The target is a response regulatory domain-containing protein from Alphaproteobacteria: MKAVTGSTAGHRPRVLIVENDAGVRRSMQLLLQARGFDVRAYPGGQPLLADVALRRPDCLVADYRLDDQTGIAVLKAMRALEWDGPAILVSAYASAELERDARDAGFAAVFEKPLREYALVDAVARLTRRPGIG

The starting design is a 92-residue minibinder: SKELAEAYGTVLKAIANNPEAFKADPRARKAFARALKRFGEMLESGAEVDEKAVERFLRILNNPDVKKMYKEEGIDVEKDIKKGEKALKRLQ

Folding the sequences together gives this model.
Amino acid sequence: MKAVTGSTAGHRPRVLIVENDAGVRRSMQLLLQARGFDVRAYPGGQPLLADVALRRPDCLVADYRLDDQTGIAVLKAMRALEWDGPAILVSAYASAELERDARDAGFAAVFEKPLREYALVDAVARLTRRPGIG
Amino acid sequence: SKELAEAYGTVLKAIANNPEAFKADPRARKAFARALKRFGEMLESGAEVDEKAVERFLRILNNPDVKKMYKEEGIDVEKDIKKGEKALKRLQ
């Protein structure tokens, strides 16, 4: 059940997903949409970067291995566009090395696939919560 | 750095493949213009970049809408064109 009209702000945090596997991409999109996020999902970094130029997102969820680049490269490209929002990396295989590289690149979290649905949603919710009112 | 050059190369590809991005809101347009200018600065400093990225850079800068965007942002497009041409010659 979506709480689209229950908030006085009316704002839904905007989440961009980049994931080349269509089934995983749809599952992530539906999962986050069910929690009330405004979600756009892309198979690759190129169309995602074009969207960033048009609409600034509140959070990025990026698969590590994309057809034409890595999710780390996608984040660095978004930083070059002066986007400073939080990012989550998703990978079929997580390792201490990947987690270190992701953290050095500025990812707030790394999740191993297959995703446990609550872990991703809770991380996105935490990262898109506005600070200031305790 | 090599990582930074790769990131800007990705941005250039996105711009080249999505020309409507030049009609985005003013903040997005400024970010694109600044990214193009910074890529030119990297070329001038001798950063190691992919030849295709330099070709794409030059193609983008020769677009009249991009030249107009440069003018609006107070950035000299001809200087960046020269930086790209010089870099391309080095790579060929």

The site takes in the target's helical residues Gln46, Leu49, Ala50, Ala53, Leu54, Lys76, Ala77, Ala80 and Leu81, and its loop residues Arg55, Arg56, Gln69 and Glu82. The binder meets this mix of nonpolar and charged surface mainly with helices 1 and 3. All structures and binding changes here come from a computational model judging predicted interfaces, and none is measured. Mutations are always in the binder.

The first mutant combines Tyr8Met, Ala47Glu, Phe57Tyr and Lys79Glu, which push predicted binding downward. Only Tyr8, in helix 1, has a steady target contact beforehand, with Ala80, and the mutant cannot be placed reliably. Either the lost ring or an effect on the binder's fold could be responsible.

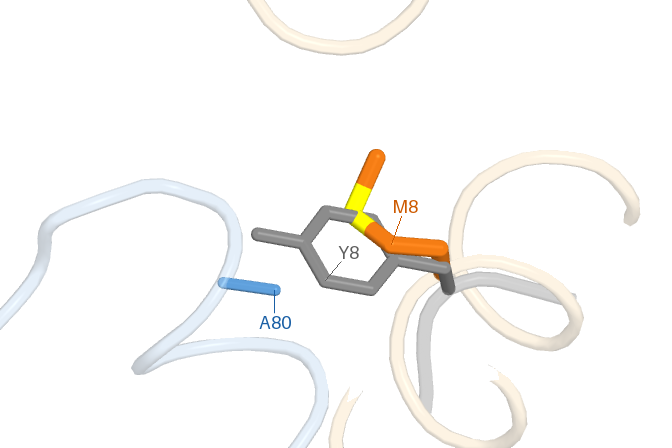
Tyr8Met beside target Ala80, with the old side chain gray, the new one orange and the target's residues blue. Throughout, dashed lines are the polar contacts of just the one model drawn; a bond that most other predictions lack is treated as absent in the text.

Computed for Ala28Ser: tighter binding to the target. In helix 3, Ala28 rests against target Ala53, whereas serine lightly brushes target Val52, Ala53 and Arg56. A small hydroxyl may suit the spot where the target's helix gives way to a loop, though these contacts do not establish why. This mutant becomes the running best.

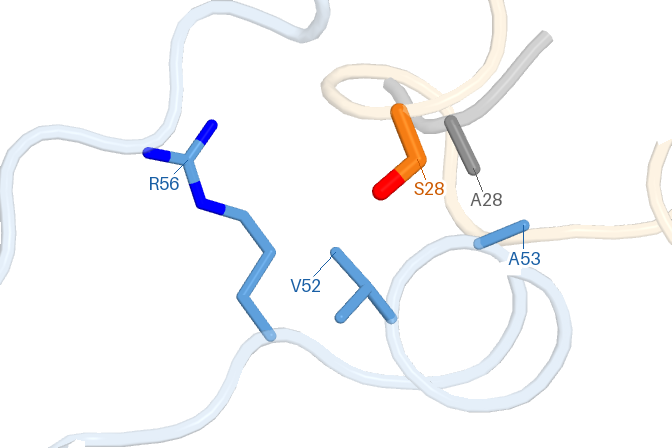
Ala28Ser with target Val52, Ala53 and Arg56.

As a result of Arg34Lys, predicted affinity decreases sharply. Arg34 in helix 3 forms a salt bridge with target Glu82, and with lysine no dependable complex emerges. The charge is unchanged, so arginine's reach or its broader hydrogen-bonding group may matter in this background.

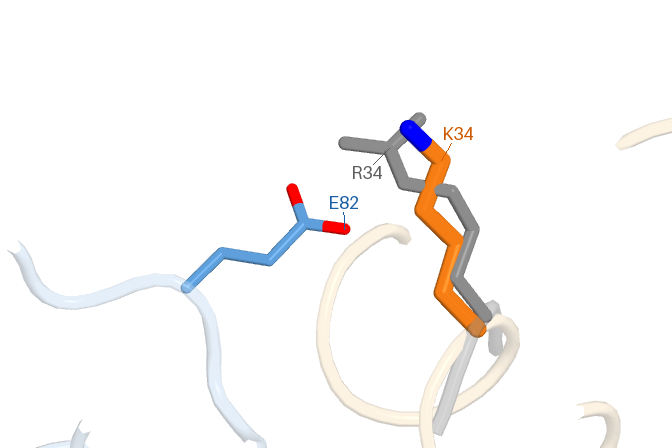
Arg34Lys with target Glu82.

With Ala31Gly in place, the modelled target is engaged far worse than by the running best. Ala31 in helix 3 sits against target Leu81 and Glu82, while glycine only grazes these and target Ala80. Binder Ser28 gains a hydrogen bond to the backbone of target Val52, but losing the methyl group and loosening the helix probably cost more.

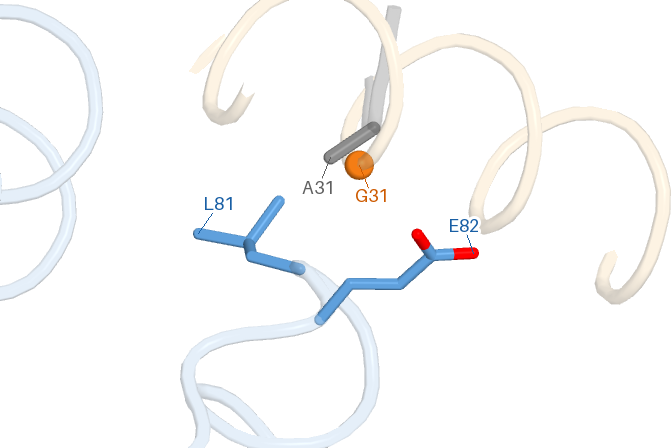
Ala31Gly with target Leu81 and Glu82.

After Lys13Arg, Ala14Val, Ile15Leu and Arg34Lys, the binder is expected to gain affinity over the running best. In helix 1, positions 13 and 14 give up target Gln46, Val14 keeps target Leu49, and Leu15 just reaches target Ala53. Lys34 touches target Glu82 without the salt bridge. Binder Val11 and Ala21 pick up target Ala80 and Ala53, respectively. Better nonpolar packing may outweigh a lysine that is unfavorable alone, but this mutant cannot assign credit. All four mutations are carried forward.

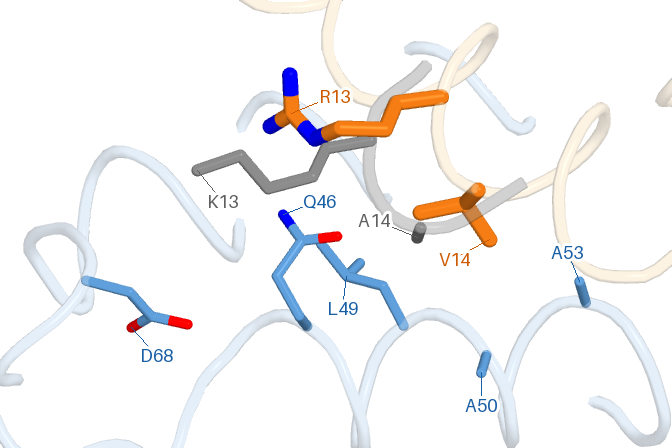
Ala14Val and Lys13Arg with target Gln46, Leu49, Ala50 and Ala53.

Versus the running best, the mutant with Glu3Asp, Tyr8Phe, Leu15Ala and Lys34Arg is predicted to be the weaker binder. Asp3 keeps the salt bridge to target Lys76, Phe8 stays on target Ala80, and Arg34 bridges to target Glu82. However, binder positions 15, 21 and 32 all lose target Ala53, and Val11 loses target Ala80. That thinner packing plausibly outweighs new contacts from binder Val14 and Ser28.

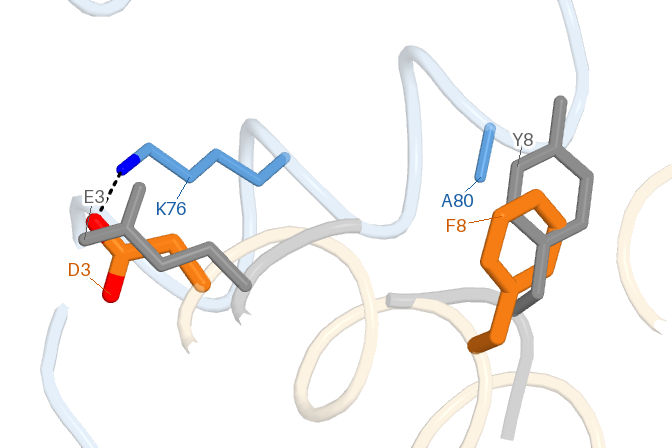
Glu3Asp and Tyr8Phe with target Lys76 and Ala80.

Together, Tyr8Met, Glu20Tyr, Ala24Phe and Ala31Lys push computed binding steeply downward. Beforehand, Tyr8 meets target Ala80, Glu20 in helix 2 and the loop residue Ala24 lie by target Leu54, and Ala31 meets target Glu82. The mutant has no convincing placement. Replacing closely set alanines with large side chains may crowd the interface.

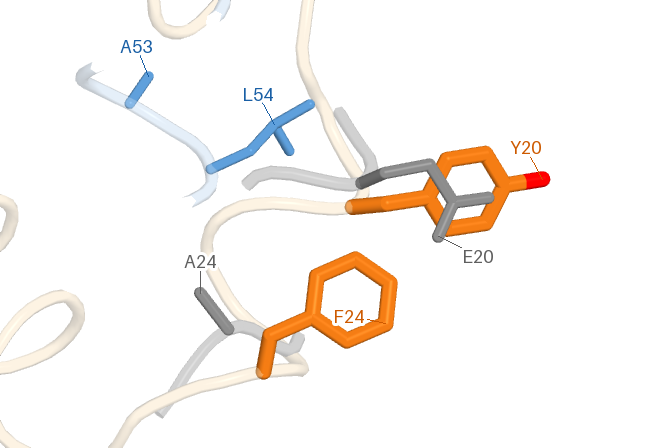
Glu20Tyr and Ala24Phe laid onto the earlier design's pose, with target Ala53 and Leu54.

Computed for Ala31Leu: much weaker binding to the target. Leucine keeps alanine's contact with target Glu82 and adds target Arg56, so more contact need not mean a better fit. With glycine also unfavorable, this position seems to have room for about a methyl group.

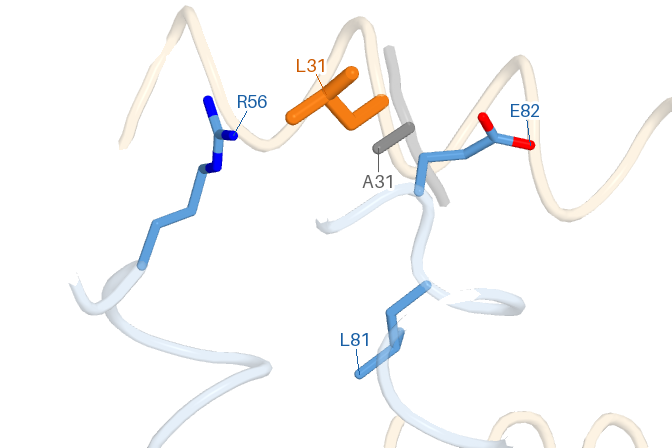
Ala31Leu with target Arg56, Leu81 and Glu82.

As a result of Val14Ala, modelled affinity falls a long way. Valine leans on target Leu49, and the return to alanine leaves the binding arrangement uncertain. The starting design manages with alanine, but the present background appears to depend on valine's extra nonpolar surface.

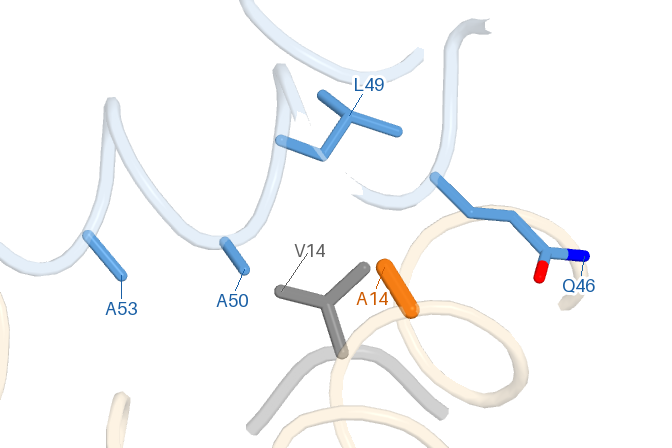
Val14Ala with target Gln46, Leu49, Ala50 and Ala53.

With Val14Leu in place, predicted engagement of the target is far worse than for the running best. Where valine meets target Leu49, leucine yields no trustworthy complex. Both are hydrophobic, which points to shape: leucine is longer and branches farther from the backbone.

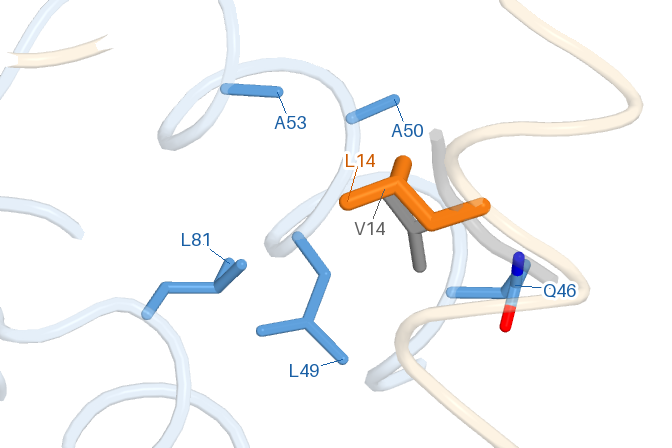
Val14Leu with target Leu49, Ala50, Ala53 and Leu81.

After Ala7Ile, the binder shows roughly the same computed affinity as the running best. Either residue in this helix 1 position lies against target Lys76. Binder Arg27 gains a salt bridge to target Asp84, while binder Thr10 and Val11 lose target Ala77 and Ala80, respectively. The changes may cancel, and Ala7 stays.

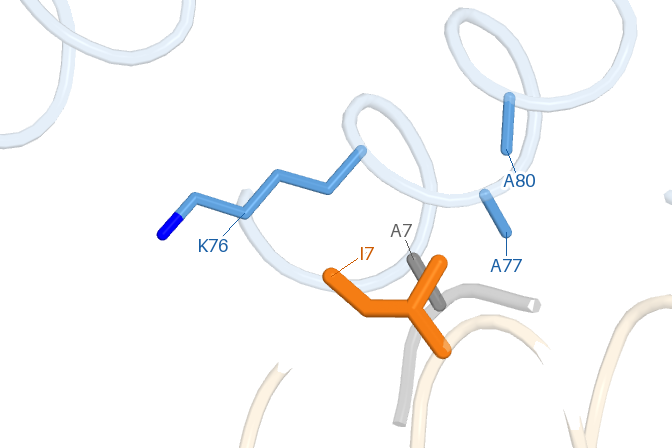
Ala7Ile with target Lys76, Ala77 and Ala80.

Versus the running best, the Val14Trp mutant is expected to be much the weaker binder. Valine's contact with target Leu49 gives way to an unresolved interface. The indole is probably too large for a spot where valine outperforms both alanine and leucine.

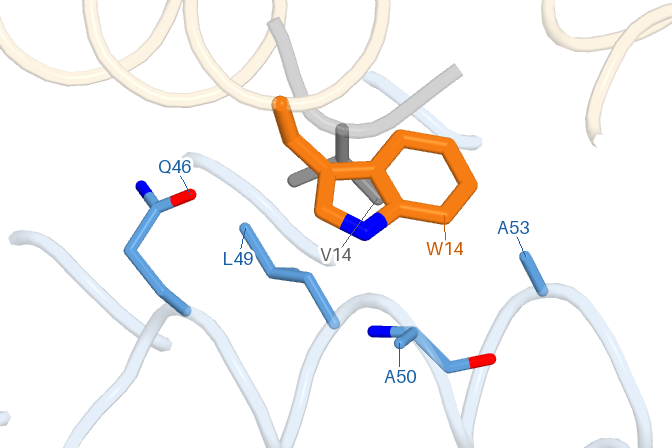
Val14Trp with target Gln46, Leu49, Ala50 and Ala53.

In combination, Glu3Met, Ala7Leu, Arg13Pro and Phe32Met drive predicted binding far downward. In the running best, Glu3 and Ala7 meet target Lys76, Phe32 covers target Ala53 and Leu81, and Arg13 has no steady partner. The mutant finds no clear seat. Losing the acid and putting proline inside helix 1 are both plausible causes, though neither is isolated here.

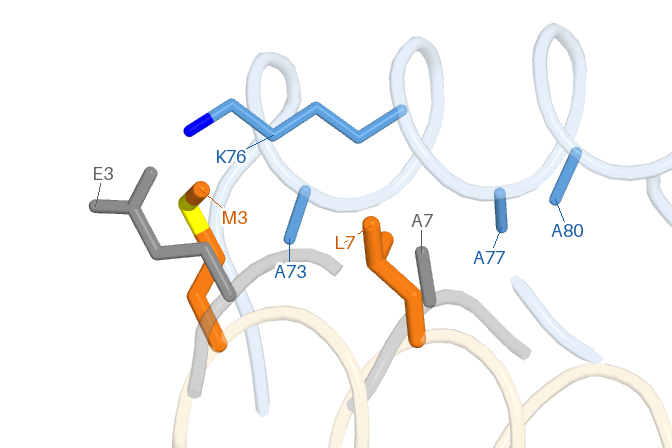
Ala7Leu and Glu3Met with target Ala73, Lys76, Ala77 and Ala80.

Computed for Asn18Trp: far weaker binding to the target. The loop residue Asn18 only skims target Ala50, yet with tryptophan the complex is poorly defined. So light a contact explains little, and the ring may instead crowd the target or distort the loop.

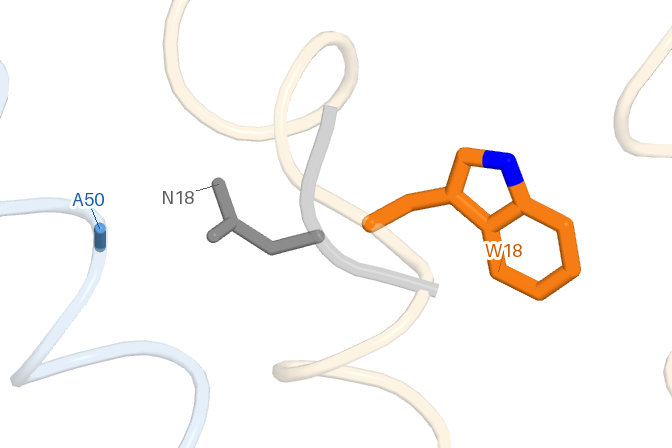
Asn18Trp laid onto the earlier design's pose, with target Ala50.

As a result of Gly9Asp, expected affinity decreases. Neither residue at this helix 1 position touches the target steadily, so the contacts do not explain the loss.

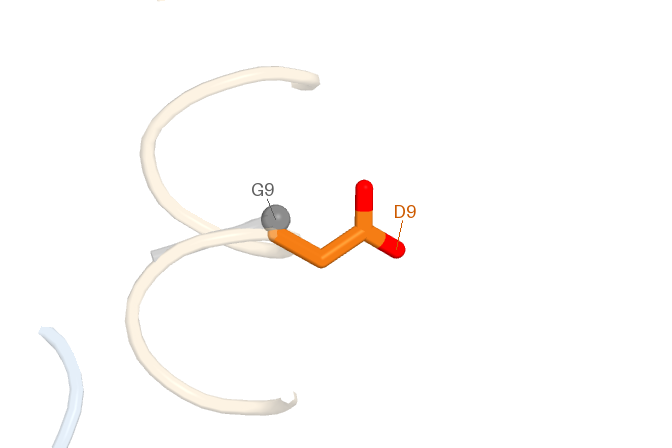
Gly9Asp, with no target residue close enough to be drawn.

With Glu3Lys, Val11Phe, Leu15Lys and Phe32Tyr in place, modelled engagement is far worse than for the running best. Beforehand, Glu3 pairs with target Lys76, Val11 nestles among target Ala77, Ala80 and Leu81, and Leu15 and Phe32 reach target Ala53. No reliable arrangement survives. Charge repulsion, excess bulk and polar groups on a nonpolar surface could each contribute.

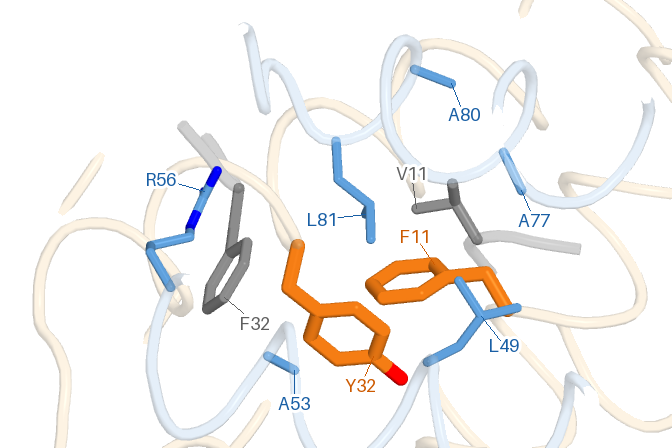
Val11Phe and Phe32Tyr with target Ala53, Ala77, Ala80 and Leu81.

After Glu3Gln, the binder is predicted to lose affinity relative to the running best. The salt bridge with target Lys76 becomes a hydrogen bond. Glutamine is nearly the same size as glutamate, so the negative charge itself appears to help.

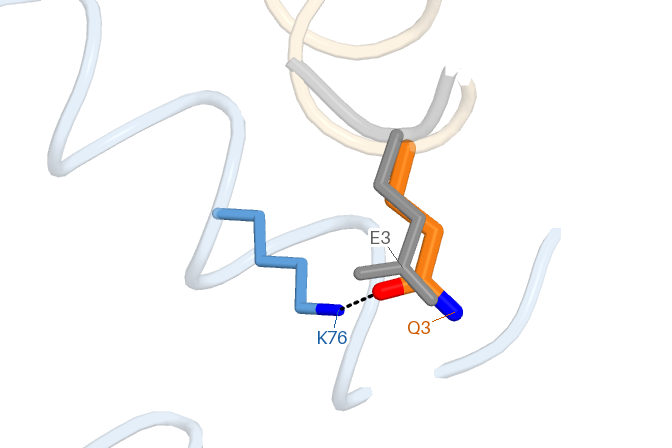
Glu3Gln with target Lys76.

Versus the running best, the Ala31Ile mutant is computed to be a far weaker binder. Isoleucine keeps target Glu82 and adds target Leu81, and binder Val14 gains target Ala50. Meanwhile, binder Val11 and Ala21 lose target Ala80 and Ala53. The extra bulk may shift the binder, consistent with alanine also outperforming leucine here.

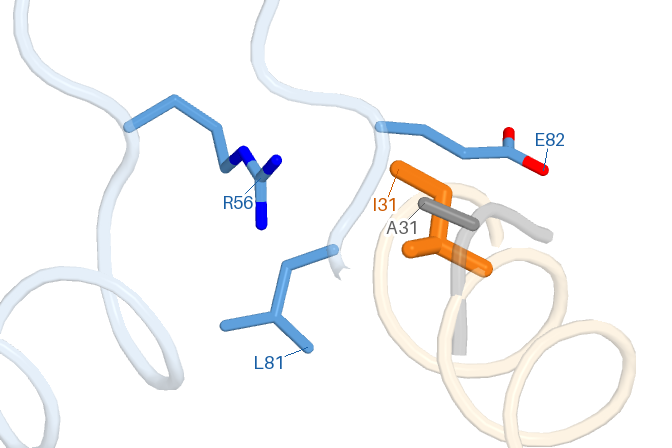
Ala31Ile with target Arg56, Leu81 and Glu82.

Phe32Ile pushes predicted binding strongly upward. In helix 3, phenylalanine presses on target Ala53 and Leu81, which isoleucine touches only lightly. Binder Val14, Ala24 and Arg27 now settle against target Ala50, Leu54 and Arg56, respectively, although binder Ala31 loses target Glu82. Removing the ring may let the surrounding surface fit more closely. The mutation is kept.

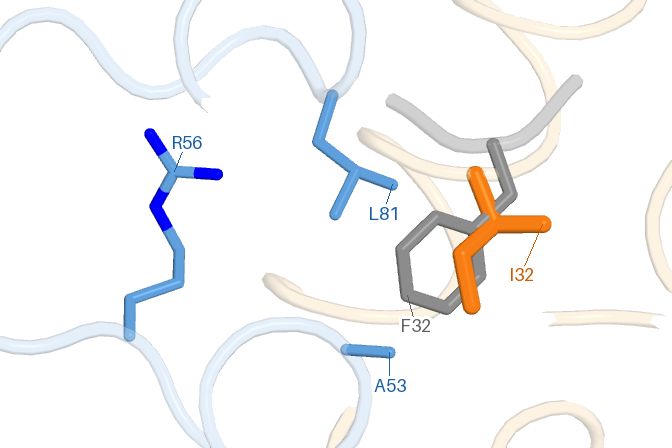
Phe32Ile with target Ala53, Arg56 and Leu81.

The best design overall carries Lys13Arg, Ala14Val, Ile15Leu, Ala28Ser, Phe32Ile and Arg34Lys. Its interface is modelled with confidence, and its predicted binding is far better than that of the start. Its sequence is: SKELAEAYGTVLRVLANNPEAFKADPRSRKAIAKALKRFGEMLESGAEVDEKAVERFLRILNNPDVKKMYKEEGIDVEKDIKKGEKALKRLQ

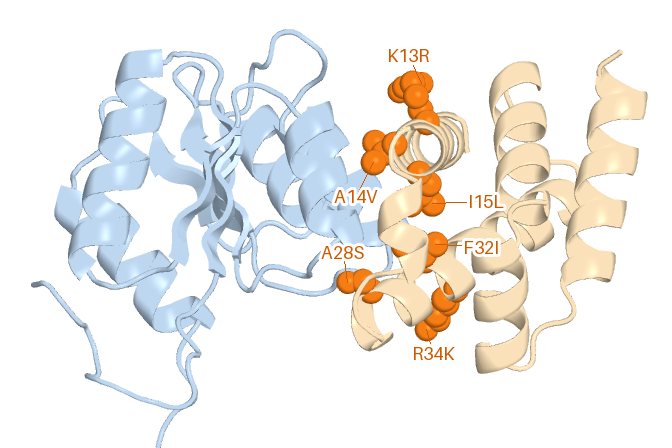
The final complex, with the target pale blue, the binder pale orange and the side chains that differ from the start as orange spheres.

The predictions favor a binder that lays compact nonpolar side chains on the target's alanines and leucines. In helix 1, Val14 meets target Leu49 and Ala50 and is preferred over alanine, leucine and tryptophan. Val11 covers target Ala77, Ala80 and Leu81, flanked by binder Tyr8 and Thr10, though none of these is varied alone. In helix 3, the favored residues are alanine at 31, isoleucine over phenylalanine at 32, and serine at 28, which in the final model hydrogen-bonds to the backbone of target Leu54.

Around that packing, the predictions favor complementary charges: an acid at binder position 3 for target Lys76, and basic residues at 34 and 38 for target Glu82. Lysine at 34 is accepted only alongside other mutations, so it is no general substitute for arginine. The changes to avoid are shrinking or enlarging binder positions 14 and 31, removing the charge at 3, and placing aspartate at 9 or tryptophan at 18.